# Side-chain swaps in a minibinder against a BolA-like protein

Target, a BolA-like protein from Filarioidea: MNVTLQKKLEMALKPTHLSVEDFSDGCGLKFRLVIVSDSFDNKTTLASHRLVYDVLKEEMQAIHALEIKTYTPEKWNAIDESEKTKTVY

Starting binder, 88 residues: QERYELDENGRLARVERREGDILIKMEYDPGIDHYLNLFNVPQPDGSTLIINPIPFSKVRSQADLNRLAAAARAEGLRLAAEIRARSQ

Folding the sequences together gives this model.
Amino acid sequence: MNVTLQKKLEMALKPTHLSVEDFSDGCGLKFRLVIVSDSFDNKTTLASHRLVYDVLKEEMQAIHALEIKTYTPEKWNAIDESEKTKTVY
Amino acid sequence: QERYELDENGRLARVERREGDILIKMEYDPGIDHYLNLFNVPQPDGSTLIINPIPFSKVRSQADLNRLAAAARAEGLRLAAEIRARSQ
Repeated sequence: MNVTLQKKLEMALKPTHLSVEDFSDGCGLKFRLVIVSDSFDNKTTLASHRLVYDVLKEEMQAIHALEIKTYTPEKWNAIDESEKTKTVY
Repeated sequence: QERYELDENGRLARVERREGDILIKMEYDPGIDHYLNLFNVPQPDGSTLIINPIPFSKVRSQADLNRLAAAARAEGLRLAAEIRARSQ
């Protein structure tokens, strides 16, 4: 599942940064995503979330929880480096 | 506040409900012939947590859909609270 999510997100959103973390705990599939893409320019959080949902709609049938952090490259570059290490590595 | 949409055959196509700051959307997606129950939970850092507590297969009656949506709502709110507490 992790490789599938990464491939679909890379193809659809062409992110400048992408992190896919599996945090499943036996109650179903759970993933954390950090997605940095120009595709989120001028979008509300809901619109950005809908775009990610549309890309992953088949996978969402099996996913119990999906924690999504979406950023434009501008917002991502403005974030404190200590905060970035909490979402990468 | 709730918003309902019906398709051209009078079947439930979409429901939106707001529970505090959580937006709950139940939607039939014809591309995958499937209902999904999606909780959109805003996080303090501006990110979004999407929860699909009970994905719905094809549902044929309003009563079944209402029953499943109520169960999914209860589980989704519980899970949202759990994830938010662990993030603090």

The target site spanned a helical surface including Thr45, His49, Tyr53 and Lys57, and neighbouring strands including Ala65 to Lys69. All structures and binding effects described here came from computation, and none was measured. The starting binder had no reliable pose on the target. Each mutant was made from the best design so far, and all swaps were in the binder.

## The binder's sheet, loops and helix

After Asp29→Asn in strand 3 and Thr48→Asn in strand 5, the binder showed a predicted loss in affinity relative to the starting design. The pair removed a negative charge and a β-branched side chain, a shape that generally suits strands. Neither design docked convincingly, so no contact could explain the loss.

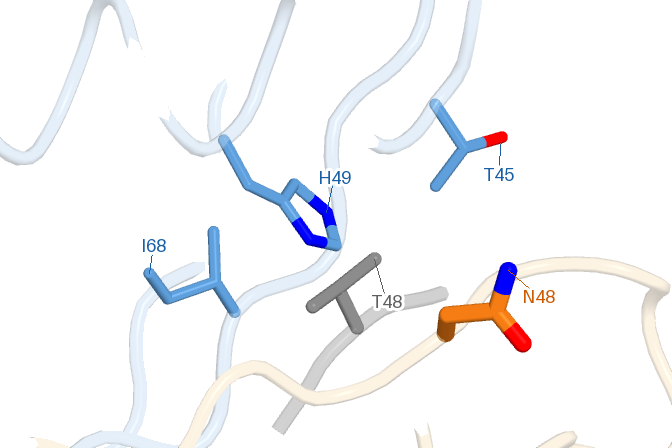
Thr48→Asn near target Thr45, His49 and Ile68, with the old side chain gray, the new one orange and target residues blue. Dashes in these pictures mark polar contacts in a single prediction; only those that persist from model to model count as bonds in the text.

Leu49→Val in strand 5 and Leu79→Ala in the helix were examined together, and modelled binding was diminished. Both swaps shortened a hydrophobic side chain, which may have left less surface to bury, but the pose remained uncertain.

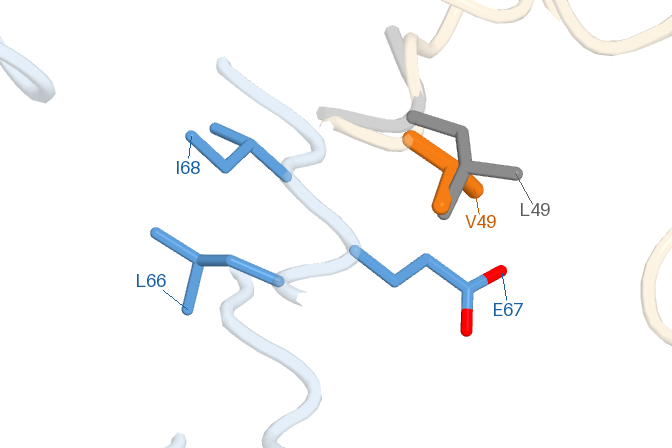
Leu49→Val with target Leu66, Glu67 and Ile68.

Ile32→Arg in a loop with Asn40→Tyr in strand 4 was predicted to leave affinity about the same. Adding a positive charge and an aromatic ring produced no dependable pose, and the starting binder remained the best design so far.

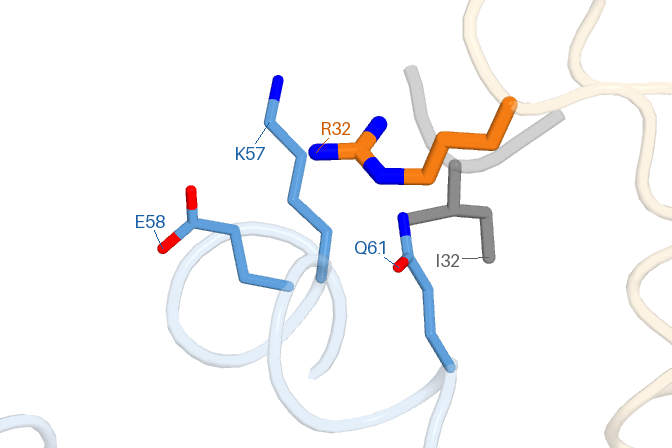
Ile32→Arg near target Lys57, Glu58 and Gln61, with the old binder laid onto the new pose.

The mutant combining Leu38→Gln in strand 4 with Leu79→Arg was computed to bind less strongly than the starting design. Hydrophobic leucines gave way to polar and charged groups, which are costlier to bury, though no contacts could be assigned.

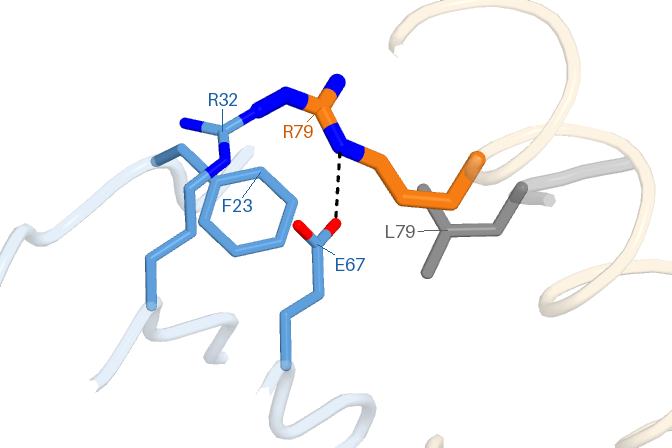
Leu79→Arg near target Phe23, Arg32 and Glu67, with the old binder laid onto the new pose.

After Asp29→Glu and, in strand 5, Ile50→Gln, predicted affinity fell. The first swap lengthened an acidic side chain and the second made a hydrophobic position polar. Without a settled pose, the cause was unclear.

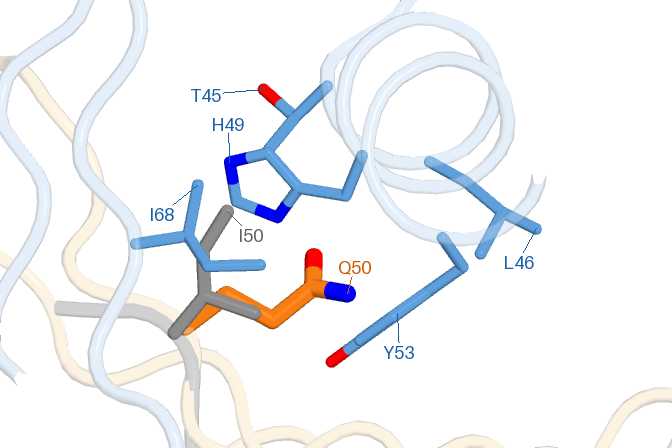
Ile50→Gln near target His49, Tyr53 and Ile68, with the old binder laid onto the new pose.

His34→Gln in strand 4 was tested with Pro55→Ala in strand 5, and modelled binding weakened. The pair removed an imidazole ring and proline's restraint on the backbone. The binder's placement stayed unresolved.

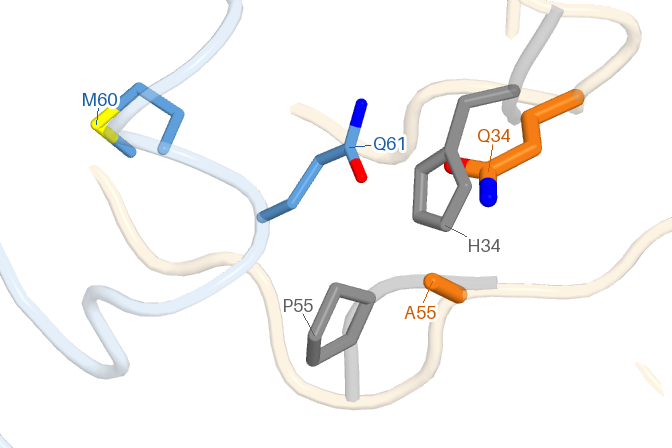
His34→Gln and Pro55→Ala with target Met60 and Gln61.

Glu27→Asp in strand 3 with Asn52→Leu in strand 5 was predicted to reduce affinity. An acidic side chain became shorter and an amide became hydrophobic, but there was no reliable interface against which to judge either swap.

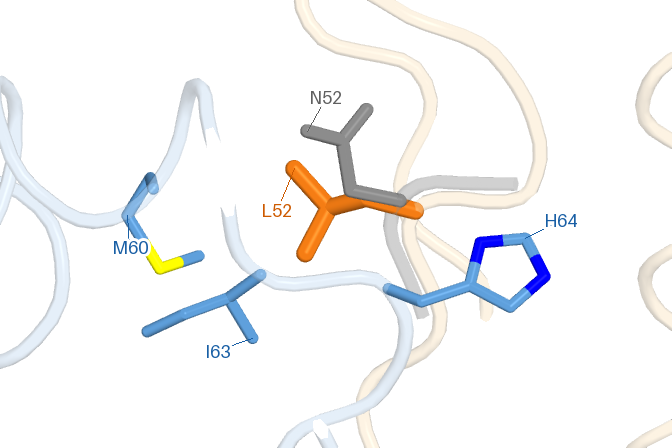
Asn52→Leu with target Met60, Ile63 and His64.

The Glu27→Gln and Leu79→Pro mutant was expected to bind less strongly than the starting design. Proline lacks the backbone NH used in helical hydrogen bonding and may have disturbed the helix, although a charge was also lost and the pose was undefined.

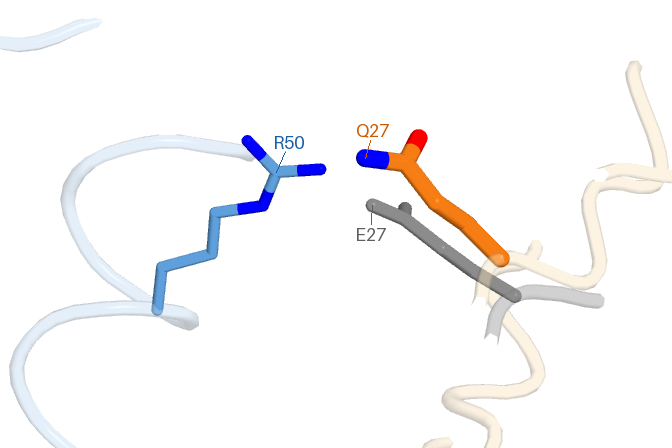
Glu27→Gln near target Arg50, with the old binder laid onto the new pose.

After Glu27→Met and Ile50→Tyr, the binder showed a computed loss in affinity. Replacing a carboxylate with a nonpolar chain and adding a bulky ring to strand 5 did not anchor it on the target.

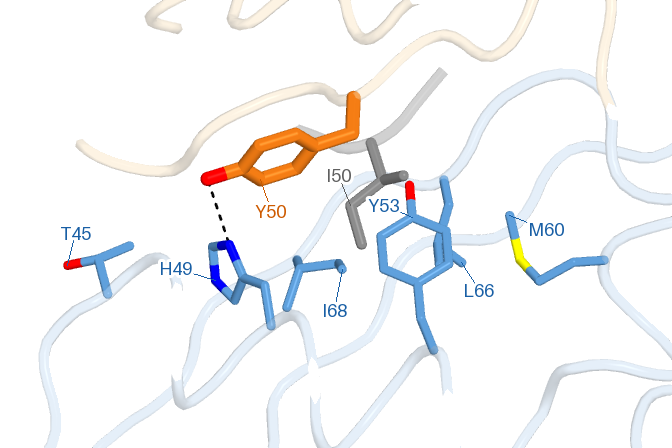
Ile50→Tyr with target His49, Tyr53, Leu66 and Ile68.

Glu27→Leu and Ile50→Lys were examined next, and predicted binding was diminished. Both swaps made the binder more positive, which might suit this lysine- and arginine-bearing site poorly, but no trustworthy pose supported that inference.

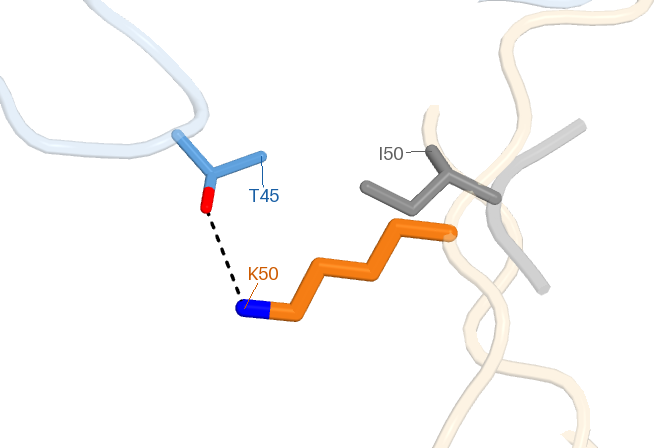
Ile50→Lys near target Thr45, with the old binder laid onto the new pose.

Pro55→Ile with Glu75→Leu in the helix was predicted to lower affinity. The mutant gained hydrophobic surface and lost a negative charge, and it still had no well-defined position on the target.

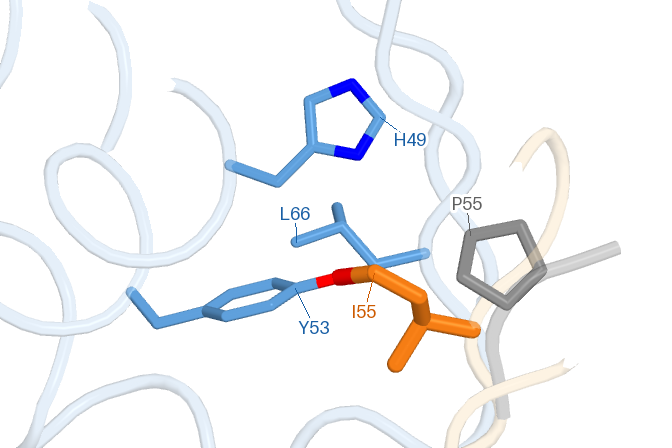
Pro55→Ile near target His49, Tyr53 and Leu66, with the old binder laid onto the new pose.

The mutant carrying Asn40→Gly and Pro55→Leu bound less strongly in the model than the starting design. Both swaps allowed more backbone freedom, possibly loosening the sheet. No interface contacts could be trusted.

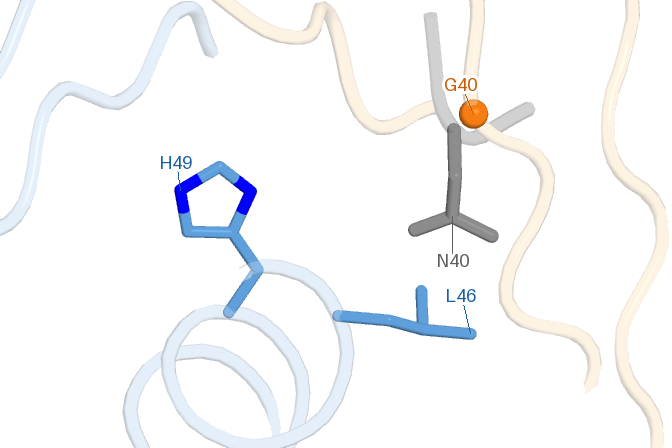
Asn40→Gly with target Leu46 and His49.

After Thr48→Ala and Pro53→Gly, predicted affinity dropped. Both new residues were small and generally poor at forming strands, so strand 5 may have become less ordered. Docking remained ambiguous.

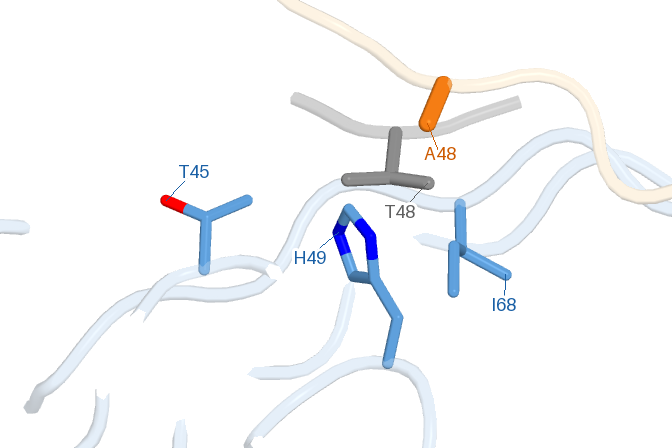
Thr48→Ala with target Thr45, His49 and Ile68.

Asp29→Leu was examined with Ile50→Glu, and computed binding was weakened. In effect, a negative charge moved from strand 3 to strand 5. No firm pose emerged to explain the result, and the starting binder was retained.

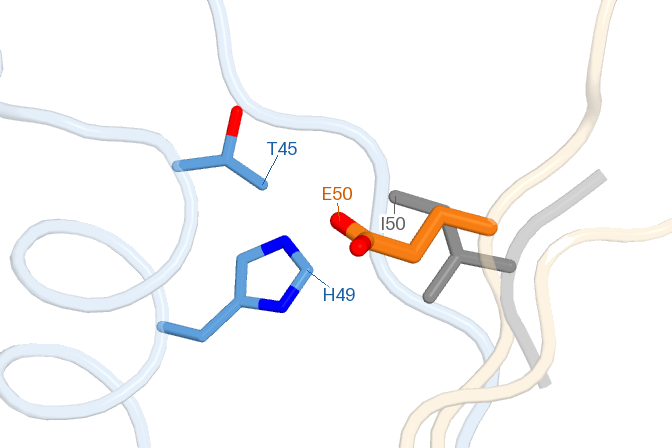
Ile50→Glu near target Thr45 and His49, with the old binder laid onto the new pose.

## Strand 1 and the loop after strand 3

Glu5→Leu in strand 1 with Gly31→Ser in the loop was predicted to enhance affinity greatly over the starting design. The binder now had a defined pose, in which its Ser31 hydrogen-bonded to target Lys57 and its Leu5 made no persistent target contact. Serine offered a hydroxyl that glycine lacked and may also have steadied the loop. Leu5 could have acted through the fold, however, and neither swap was tested alone. Both were carried forward in the new best design so far.

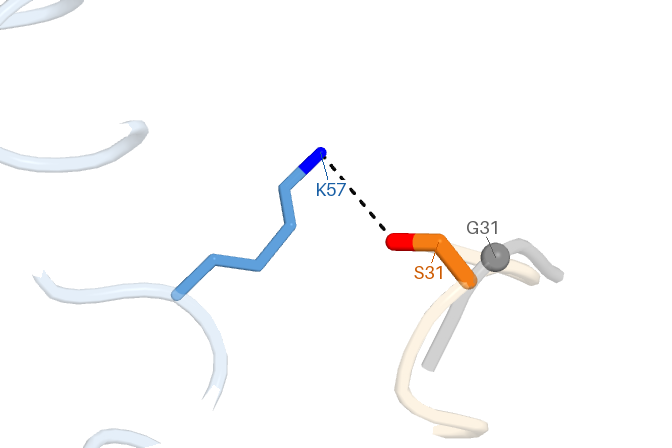
Gly31→Ser near target Lys57, with the old binder laid onto the new pose.

## Strand 5 and its surroundings

The mutant with Asp45→Asn, in the loop before strand 5, and Leu49→Ile was computed to bind far less strongly than the best design so far. Binder Asp45 had formed a salt bridge with target Lys69 and had both hydrogen-bonded to and rested against target Tyr71. Neutral Asn45 lost these contacts, instead touching target Ile79 and hydrogen-bonding to target Glu83.

Binder Leu49 had packed against target His49 and Ile68. Ile49 kept the backbone hydrogen bond to Ile68, but its side chain lay against target Thr45 and His49. The missing salt bridge and the lost packing on Ile68 were both plausible causes, and neither swap was kept.

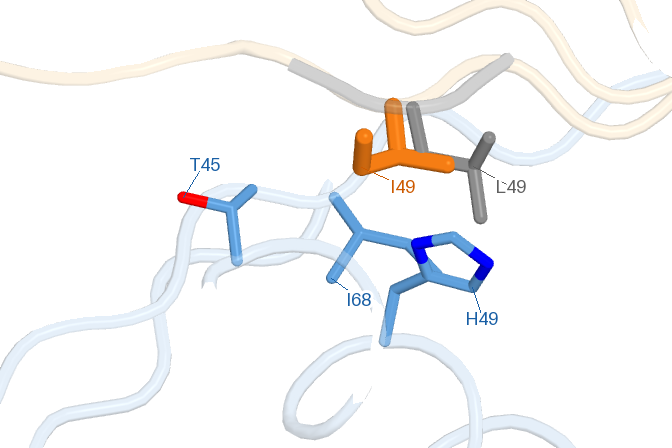
Leu49→Ile with target Thr45, His49 and Ile68.

After Ile50→Phe and, in the helix, Arg86→Trp, the binder showed a large predicted loss in affinity, and its pose shifted. Binder Ile50 had only grazed target Leu66 and Glu67, whereas Phe50 lay against target His49, Tyr53 and Ile68 and formed a backbone hydrogen bond with Leu66. Binder Arg86 had made a salt bridge with target Glu67 while lying against the like-charged target Arg32. Trp86 packed against target Phe23 instead.

Binder Ser47 and Thr48 found new contacts, but the Ser31 bond to target Lys57 disappeared, as did Leu49's packing on target His49 and its backbone bond to Ile68. The phenyl ring appeared to have taken Leu49's place, suggesting that the strand had slipped out of register, although the lost salt bridge may also have mattered. The mutant was discarded.

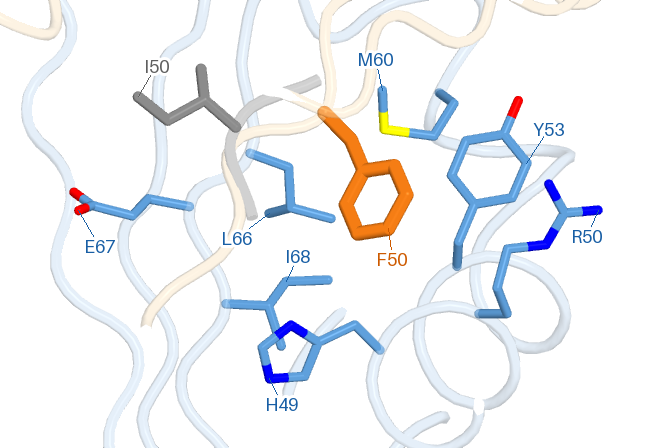
Ile50→Phe with target His49, Tyr53, Leu66 and Ile68.

Leu36→Phe in strand 4 and Leu49→Tyr were examined together, and modelled binding was sharply diminished. Binder Phe36 rested on target Tyr53, as the leucine had. Tyr49 kept the backbone bond to target Ile68 and the packing on target His49, but its side chain left Ile68 to touch and hydrogen-bond to target Thr45. Binder Asp29, Leu38 and Thr48 also gained packing contacts, to no net benefit.

Like Ile49, Tyr49 no longer packed on Ile68, suggesting that leucine's shape fitted this spot better. Every swap at this position had a partner, so that explanation remained tentative. The best design so far was unchanged.

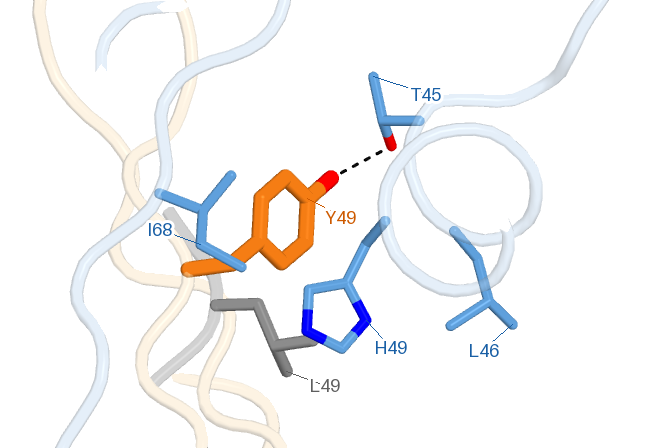
Leu49→Tyr with target Thr45, His49 and Ile68.

Ser47→Pro in the loop with Asn52→Ile in strand 5 was predicted to enhance affinity over the best design so far. Binder Ser47 had made a backbone hydrogen bond to target His49, whereas Pro47 packed against target Thr45. Binder Asn52 had only brushed target His64 and Ala65, whereas Ile52 sat against Ala65. Proline may have stiffened the loop, and β-branched isoleucine may have favored the strand while covering alanine's methyl group.

Binder Glu75 also moved away from the like-charged target Asp25, but this had happened in the Ile49 and Tyr49 mutants too and could not by itself explain the gain. Both swaps were kept, with their individual contributions unresolved.

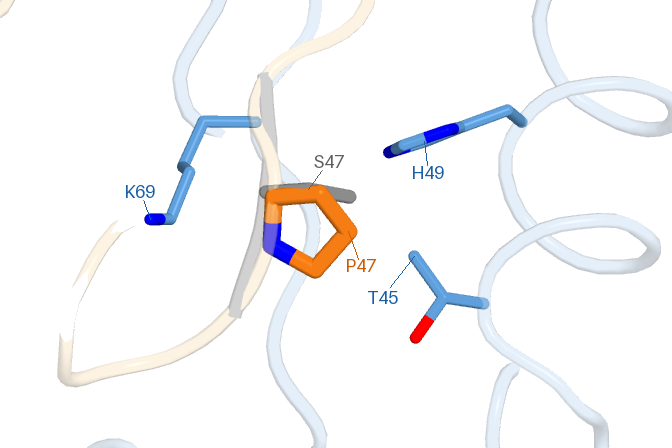
Ser47→Pro with target Thr45, His49 and Lys69.

## The assembled interface

The best design overall carried Glu5→Leu, Gly31→Ser, Ser47→Pro and Asn52→Ile. It had a confidently modelled interface and was predicted to bind far more strongly than the starting binder.

Final binder: QERYLLDENGRLARVERREGDILIKMEYDPSIDHYLNLFNVPQPDGPTLIIIPIPFSKVRSQADLNRLAAAARAEGLRLAAEIRARSQ

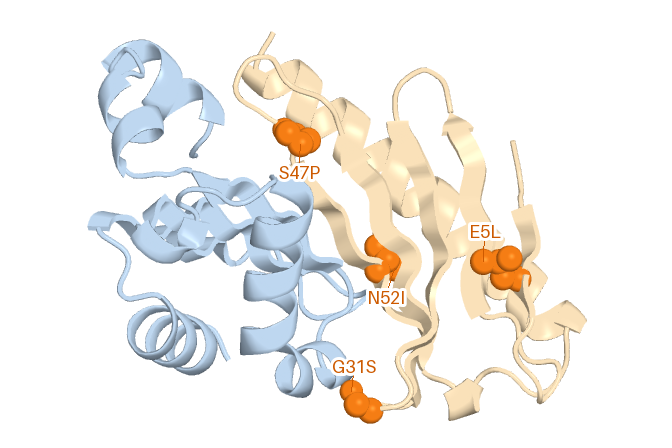
The final complex, with the target pale blue, the binder pale orange and the side chains that differ from the start as orange spheres.

The predictions favored a binder strand paired with the target's strand, with backbone hydrogen bonds from binder Leu49 to target Ile68 and from binder Ile51 to target Leu66. Medium-sized nonpolar side chains lined this region. Binder Leu49 packed against target His49 and Ile68, Ile51 against Tyr53 and Met60, Ile52 against Ala65, and Pro53 against Met60 and Ile63. Binder Pro47, Leu36 and Leu79 covered target Thr45, Tyr53 and Phe23, respectively.

Around this core, the models favored complementary charges and polar groups. Binder Glu27, Asp29, Asp45, Glu75 and Glu82 formed salt bridges with target Arg50, Lys57, Lys69, Lys30 and Arg32, respectively. Binder Ser31 hydrogen-bonded to target Lys57, and binder Arg86 paired with target Glu67.

The predictions disfavored mutants that removed the charge at binder position 45 or 86, replaced Leu49, or put aromatic, polar or charged residues at position 50. Because all swaps came in pairs, these cautions applied to combinations. Overall, the models favored preserving the strand register and salt bridges over adding aromatic bulk.